# Design review of a minibinder against SsrA-binding protein

The target was SsrA-binding protein, which works with tmRNA to rescue stalled bacterial ribosomes. Its site spanned a short helix near the N terminus, the neighbouring strands and a long C-terminal helix, mixing hydrophobic patches with many basic side chains.

Target sequence: MNDRIVGRNRKALFKYQIMSRIEAGLVLKGSEVKSLRGGHVGFEDSYAIIRNGEVFLRSLHIAGYDKARGGGHDPVAERKLLLKRHEIRKLEQKVLQKGVTLIPMTVYFKDGWAKVELALATGKRKYDKRRAIMEREQKRDLARVQKMKKRWTG

The starting binder was a three-helix protein of 94 residues: SEMEEYLIFLENLFNMAENIREEAKENIYSSYTDLRIDFLIDDLTVLAKMAKKKAKTTKDPKRRKFYEELYKEAKELLEEVKKFREEIKKARAQ

In silico complex, binder last:
Amino acid sequence: MNDRIVGRNRKALFKYQIMSRIEAGLVLKGSEVKSLRGGHVGFEDSYAIIRNGEVFLRSLHIAGYDKARGGGHDPVAERKLLLKRHEIRKLEQKVLQKGVTLIPMTVYFKDGWAKVELALATGKRKYDKRRAIMEREQKRDLARVQKMKKRWTG
Amino acid sequence: SEMEEYLIFLENLFNMAENIREEAKENIYSSYTDLRIDFLIDDLTVLAKMAKKKAKTTKDPKRRKFYEELYKEAKELLEEVKKFREEIKKARAQ
């Protein structure tokens, strides 16, 4: 098994409605790779932005690595994400919508490469777009969740 | 509220399960889909553990019943996803 999960942003799953997800490459310095292999990642306040057709991950915490005698790295450095050109264009269009942001959900290694799962997320709560989302869900799964929501939230 | 947060979490996991099933119908060999299945199983396992602990420690009978139901739903989906993973493995072997 070559793949390894480093960390998961479970708090985001409580706070945001997740619209869609995409895998991106994560560009790291050697000291950052070593720290991630030790499991030292923090997601609090992290997000991604798109700037001049490129995607950047902000405020992801990767702990310093004590054995890095060459200066190490800034734990909260902005880091470049690698996606296909057409994927970036799709994301650009979607993040222009009010209340939509890019949230890192998972950091992992896949075939020796550092990856991040990005989510398009909205801050809640408003039902105005719920019908469009529900059109793609299976009827049974929707009924189970909606029944529970009606029972416990009024 | 805490109950609303757990329901958001559960809903996100149900949506992820549906998206994974749709993706696999189009491409059963996607390694990214394999990783998403592993993520989903991990998240459902965590949710089930949290719900079980809450059901055990919550004094209010109404809230306890909520956490018992949450546990049941998380476990049911977890078993469905595990079965789906095995179905994909079998389909690939053919």

Nothing was tested at the bench, so all structures and effects on binding are computed predictions. Each candidate was made from the working design, the best at that point, and compared with it.

## Binder Phe14 to Met, Phe66 to Trp and Leu77 to Met

With methionine in place of Phe14, tryptophan in place of Phe66 and methionine in place of Leu77, binding would probably be about the same. The binder nevertheless shifted along the target's long helix. Its residue 14 left target Asp141 and Arg144 for Met148 and Lys149, residue 66 moved from target Met148 and Trp152 to Gln138 and Leu142, and residue 77 reached target Trp152. New packing seemed to offset what was lost, and the starting design was kept.

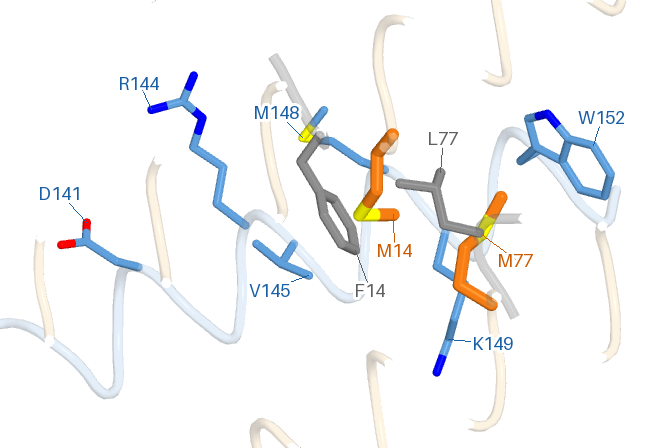
Methionine in place of binder Phe14 and Leu77, with old side chains gray, new ones orange and target residues, including Val145, Met148 and Trp152, blue. These views use one predicted model apiece and draw its polar contacts as dashes; a bond that most other predictions lack is treated as absent in the text.

## Binder Phe9 to Met

The interface with methionine in place of Phe9 was predicted to be more stable. This first-helix position kept its packing against target Leu13 and Phe14, reached Arg10 and gained a backbone-to-backbone hydrogen bond with Leu13. A flexible side chain may have let the backbones approach more closely than the ring allowed. The substitution was carried forward.

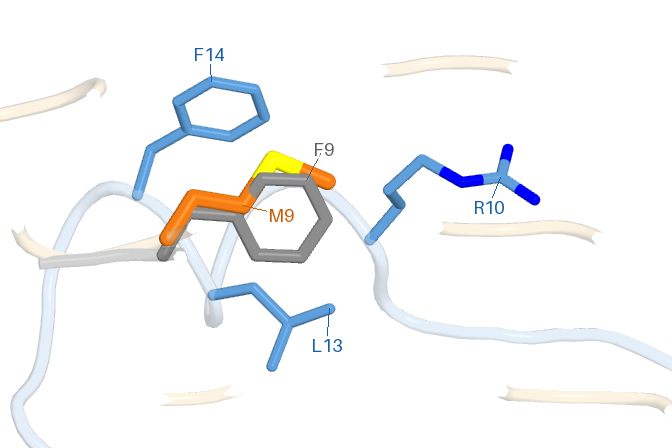
Methionine in place of binder Phe9, beside target Arg10, Leu13 and Phe14.

## Binder Ile8 to Asn

Predicted binding with asparagine in place of Ile8 was stronger. Isoleucine had rested against target Phe14, Gln17 and Lys124. Asparagine kept the Lys124 contact and hydrogen-bonded to the target backbone at Leu13, Phe14 and Tyr16, suggesting that this exposed backbone suited a small amide better than a hydrocarbon. Although binder Met9 lost touch with target Arg10, this candidate became the working design.

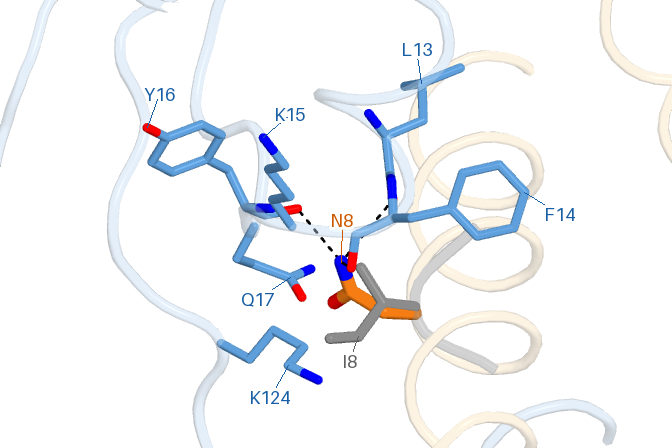
Asparagine in place of binder Ile8, with target Leu13, Phe14, Tyr16 and Lys124.

## Binder Glu5 to Trp, Met9 to Gln and Glu73 to Trp

Given tryptophan in place of both Glu5 and Glu73, and glutamine in place of Met9, the binder was expected to engage the target far less readily. Binder Glu5 and Met9 had lain against target Phe14, while Glu73 had formed a salt bridge with target Arg144. Added bulk and a lost charge pair were possible causes, but the candidate could not be placed reliably and was dropped.

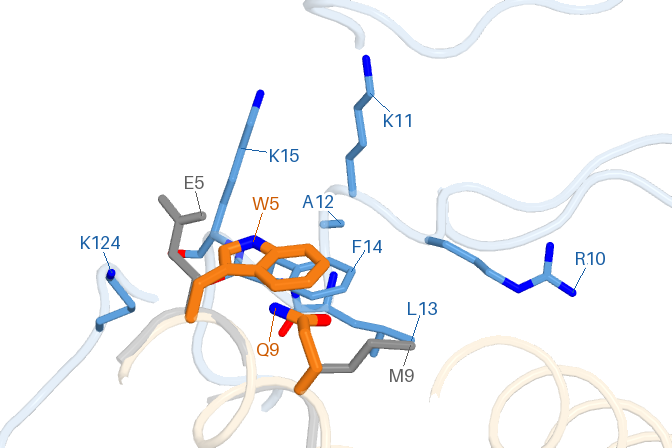
Tryptophan in place of binder Glu5 and glutamine in place of Met9, overlaid on the earlier pose near target Leu13 and Phe14.

## Binder Asp38 to Lys

Putting lysine in place of Asp38 would probably compromise binding. This second-helix aspartate had no stable target partner. Lysine reached target Ile5, while binder Glu11 lost its hydrogen bond to target Gln146. Reversing a negative charge near so basic a surface may have outweighed the added packing, and Asp38 stayed.

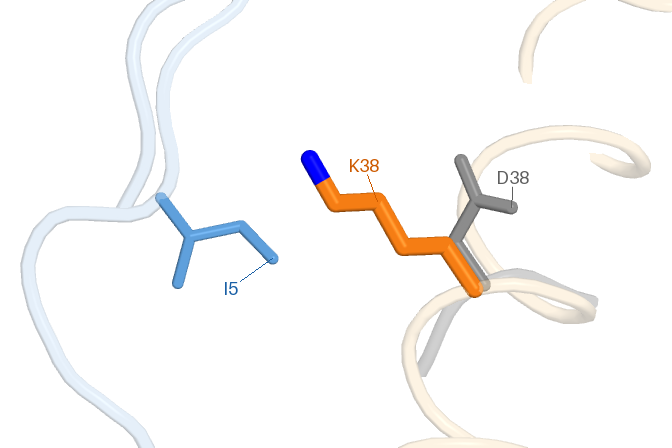
Lysine in place of binder Asp38, next to target Ile5.

## Binder Tyr6 to Gln, Leu7 to Ile and Leu10 to Tyr

With glutamine in place of Tyr6, isoleucine in place of Leu7 and tyrosine in place of Leu10, the modelled interface was far less stable. Glutamine only grazed target Phe14, where tyrosine had packed. Binder residue 7 exchanged target Lys149 for Trp152, and residue 10 added target Met148 to its Val145 contact. The salt bridge from binder Arg21 to target Asp141 also disappeared. No substitution could be blamed alone, and none was kept.

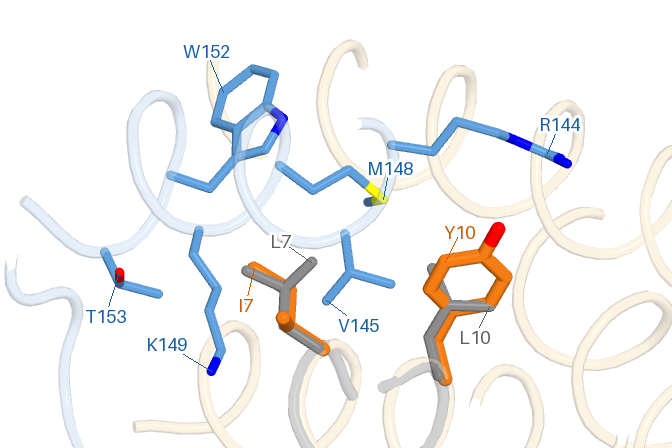
Isoleucine in place of binder Leu7 and tyrosine in place of Leu10, with target Val145, Met148 and Trp152.

## Binder Tyr32 to Phe

Computed binding with phenylalanine in place of Tyr32 was much weaker. Without its hydroxyl, the ring touched target Arg21 and Ile22 as well as Glu23, while binder Met50 lost contact with target Phe14. These changes did not readily explain so large a drop. The working design stood.

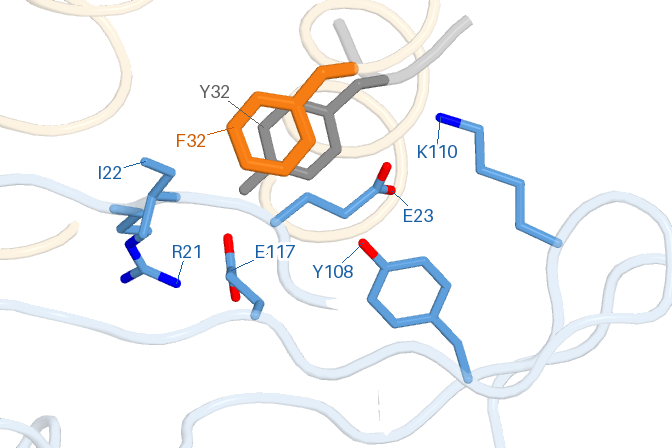
Phenylalanine in place of binder Tyr32, near target Arg21, Ile22 and Glu23.

## Binder Met16 to Gln, Tyr32 to Phe and Arg63 to Ala

Carrying glutamine in place of Met16, phenylalanine in place of Tyr32 and alanine in place of Arg63, the binder was predicted to bind more readily. Glutamine preserved methionine's packing against target Arg21 and added a hydrogen bond to it. The ring extended its contacts from target Glu23 to Arg21, Ile22 and Glu117, while binder residue 63 had no lasting contact in either form.

Since phenylalanine alone had fared badly, the gain apparently depended on one or both of its companions. The new hydrogen bond was a plausible contributor, but it was not isolated. All three substitutions entered the working design.

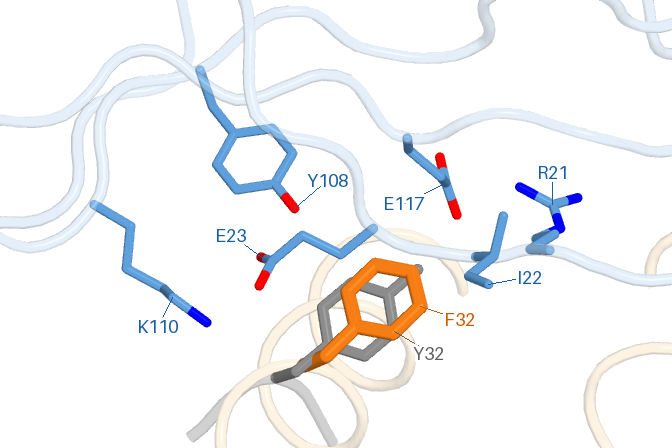
Phenylalanine in place of binder Tyr32, among target Arg21, Ile22, Glu23 and Glu117.

## Binder Asn12 to Trp, Phe14 to His and Asp42 to Gln

With tryptophan in place of Asn12, histidine in place of Phe14 and glutamine in place of Asp42, binding would probably be severely compromised. No dependable pose emerged. The asparagine had hydrogen-bonded to the target backbone at Leu13, Tyr16 and Ile18, the phenylalanine had packed against the long helix, and the aspartate had paired with target Arg8 and Arg10. Disturbing any of these could have mattered, and the candidate was discarded.

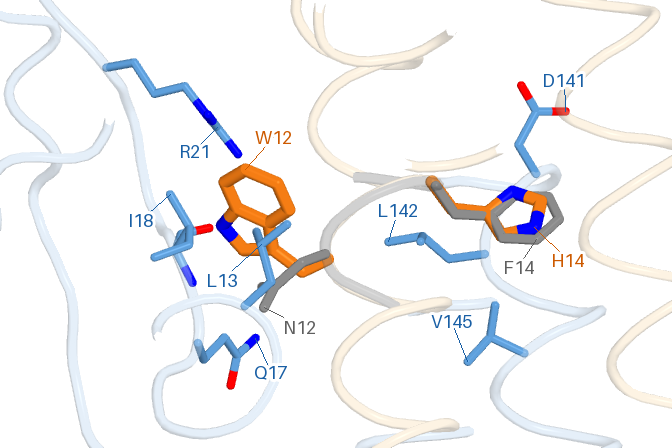
Tryptophan in place of binder Asn12 and histidine in place of Phe14, overlaid on the earlier pose near target Leu13, Ile18 and Val145.

## Binder Glu11 to Gln, Asn19 to Gln and Phe39 to Thr

The modelled interface with glutamine in place of both Glu11 and Asn19, and threonine in place of Phe39, was about as stable as before. Binder residue 11 gave up salt bridges to target Arg131 and Lys149, but hydrogen-bonded to Lys149 and no longer put a like charge near Glu135. Binder Gln19 bonded to the backbone of target Met19, while threonine lost most of the ring's packing. Gains and losses may have balanced, and nothing was adopted.

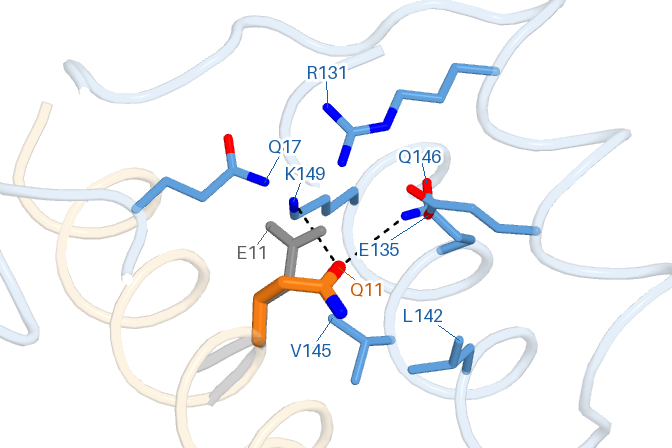
Glutamine in place of binder Glu11, with target Arg131, Glu135, Gln146 and Lys149.

## Binder Asn19 to Gln

Predicted binding with only glutamine in place of Asn19 was essentially the same. Asparagine had just brushed target Met19 and Lys139, whereas the longer amide hydrogen-bonded to the Met19 backbone. That bond perhaps only repaid the cost of ordering a flexible side chain. Asn19 remained.

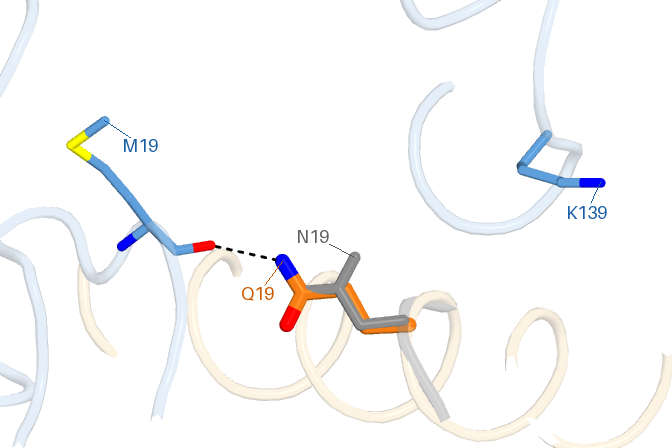
Glutamine in place of binder Asn19, near target Met19 and Lys139.

## Binder Glu11 to Gln, Asn19 to Gln and Asp42 to Glu

Given glutamine in place of both Glu11 and Asn19, and glutamate in place of Asp42, the binder was expected to bind much as before. The glutamines repeated their earlier hydrogen bonds. The longer acid kept the salt bridge to target Arg10 but lost the one to Arg8, which also lost its hydrogen bond with the backbone of binder Phe39. The combination was tolerated but not kept.

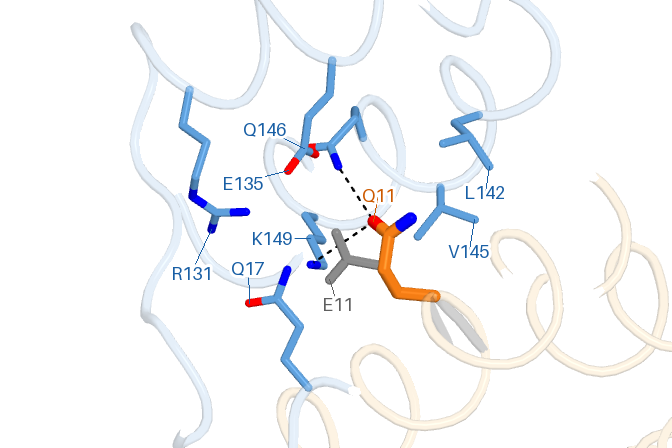
Glutamine in place of binder Glu11, beside target Val145, Gln146 and Lys149.

## Binder Phe39 to Thr

On its own, threonine in place of Phe39 would probably leave binding largely untouched. The ring had covered target Ile5, Arg8, Thr106 and Glu117, whereas threonine touched only Arg8. Binder Leu35 picked up target Ile5, which may have compensated. The working design retained Phe39.

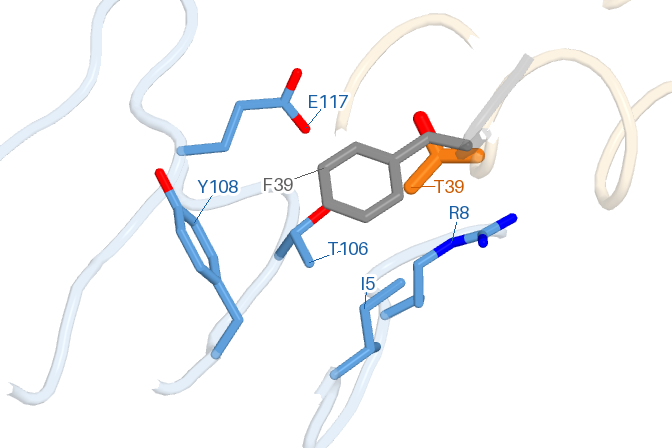
Threonine in place of binder Phe39, with target Ile5, Arg8, Thr106 and Glu117.

## Binder Asp38 to Lys in the updated design

The interface with lysine in place of Asp38 was this time predicted to be far less stable. Where aspartate had lacked a steady partner, lysine merely skimmed target Asp3 and Ile5, and binder Phe32 lost its packing against target Arg21 and Glu117. A second setback was consistent with an electrostatic penalty, and lysine was again rejected.

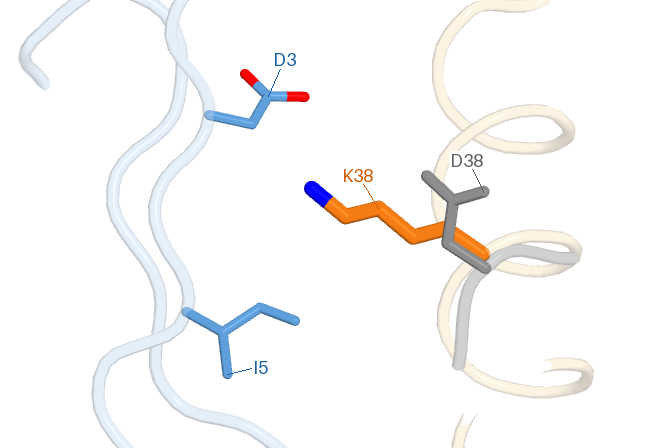
Lysine in place of binder Asp38, near target Asp3 and Ile5.

## Binder Leu70 to Phe

Computed binding with phenylalanine in place of Leu70 was much weaker. Both side chains met target Met148 from the third helix, but with the ring present, binder Met3 lost target Trp152 and binder Met9 lost target Arg10. The extra bulk may have disturbed how the helices sat together. Leucine was retained.

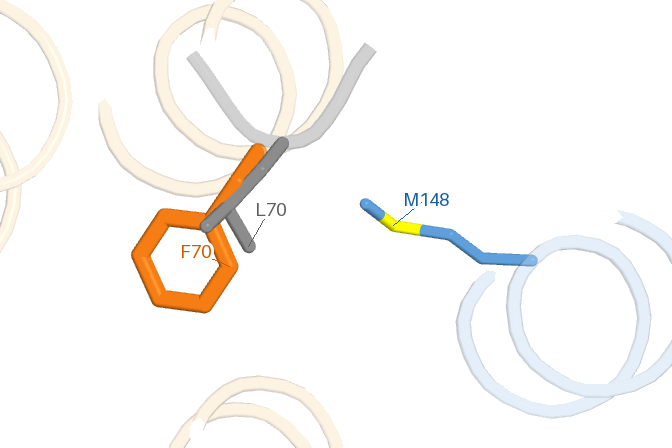
Phenylalanine in place of binder Leu70, against target Met148.

## Binder Lys65 to Glu

With glutamate in place of Lys65, the binder was predicted to engage the target about as readily as before. The side chain still lay against target Trp152 and gained a salt bridge to Arg151. Such a pair may be worth little when exposed to water, and binder Glu5 and Leu70 lost packing elsewhere. The substitution was not adopted.

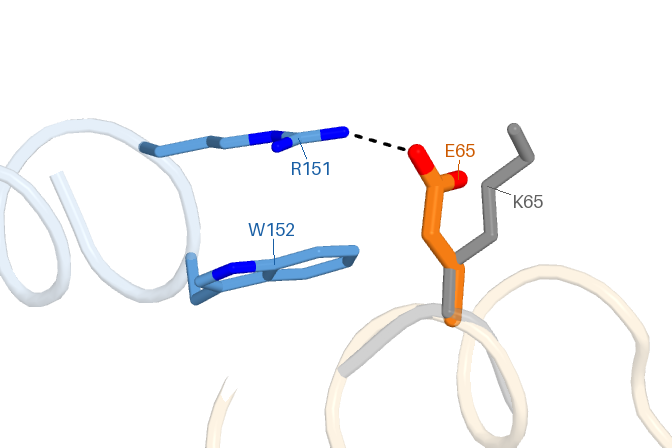
Glutamate in place of binder Lys65, beside target Arg151 and Trp152.

## Binder Glu11 to Ser, Phe32 to His and Asp43 to Gln

Serine in place of Glu11, histidine in place of Phe32 and glutamine in place of Asp43 would together probably impair binding greatly. The glutamate had paired with target Arg131 and Lys149, the aspartate with target Arg8 and Arg10, and the ring had rested on the strands. Removing both acids may have been costly, but the new pose was too uncertain to tell. The candidate was set aside.

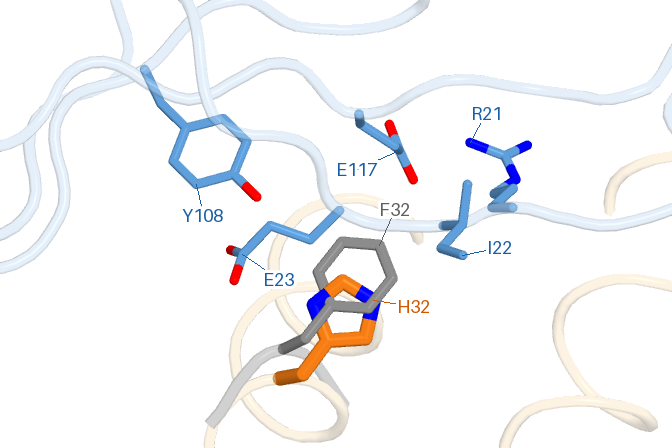
Histidine in place of binder Phe32, overlaid on the earlier pose near target Arg21, Glu23 and Glu117.

## Binder Leu77 to Asp

The modelled interface with aspartate in place of Leu77 was far less stable. Leucine had scarcely reached target Arg144, and aspartate formed a salt bridge with it. However, binder Asn8 lost target Lys124, binder Met9 lost target Arg10, and binder Arg36 came near the like charge of target Arg21. Aspartate is a poor helix former, and leucine may have supported the binder's own core. Leu77 stayed.

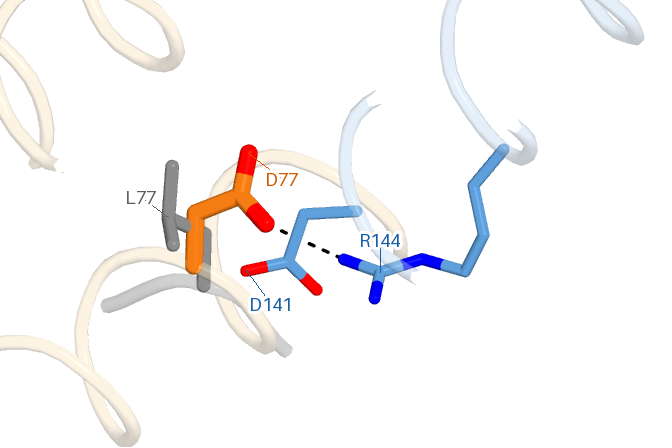
Aspartate in place of binder Leu77, with target Asp141 and Arg144.

## The final design and what the target wanted

The best design overall carried asparagine in place of Ile8, methionine in place of Phe9, glutamine in place of Met16, phenylalanine in place of Tyr32 and alanine in place of Arg63. Its predicted binding was far better than that of the starting design, and its interface was modelled with confidence.

Final sequence: SEMEEYLNMLENLFNQAENIREEAKENIYSSFTDLRIDFLIDDLTVLAKMAKKKAKTTKDPKARKFYEELYKEAKELLEEVKKFREEIKKARAQ

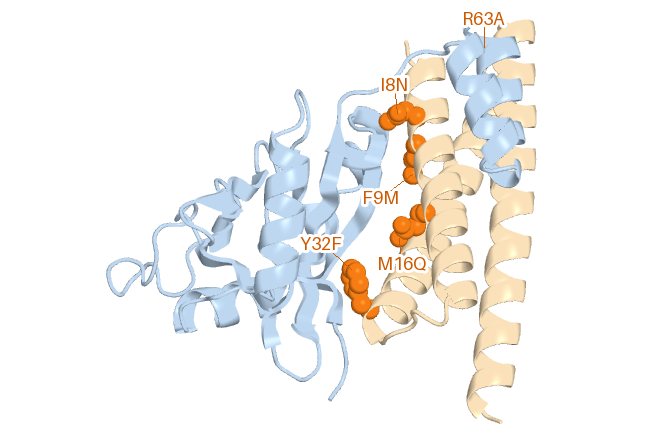
The final complex, with the target pale blue, the binder pale orange and side chains that differ from the start shown as orange spheres.

The predictions most clearly favoured a close fit around target Leu13 and Phe14, with a small amide at binder position 8 to bond to the backbone and a flexible hydrophobic side chain at position 9. Binder Asn12 and Asn15 extended the backbone bonding to target Ile18. An amide at binder position 16 and phenylalanine at 32 were favoured only as a set with alanine at 63.

Along the target's long helix, the favoured design laid binder Leu7, Leu10, Phe14, Phe66 and Leu70 across the patch formed by target Val145, Met148 and Trp152. Acids met the basic residues: binder Asp42 and Asp43 faced target Arg8 and Arg10, and third-helix glutamates faced target Arg144 and Arg151. Most of these positions were not varied alone, so their individual weight remained uncertain. The ring at binder position 39 appeared dispensable.

The predictions argued against lysine at binder position 38, a larger ring in place of Leu70 and aspartate at 77, and against the combinations that put bulky aromatics at 5, 10, 12 or 73. Extra polar contacts from positions 19 and 65 brought no clear gain. Overall, they favoured hydrogen bonds to the backbone at the end of the target's short helix, with the binder's leucine packing and acidic second-helix face preserved.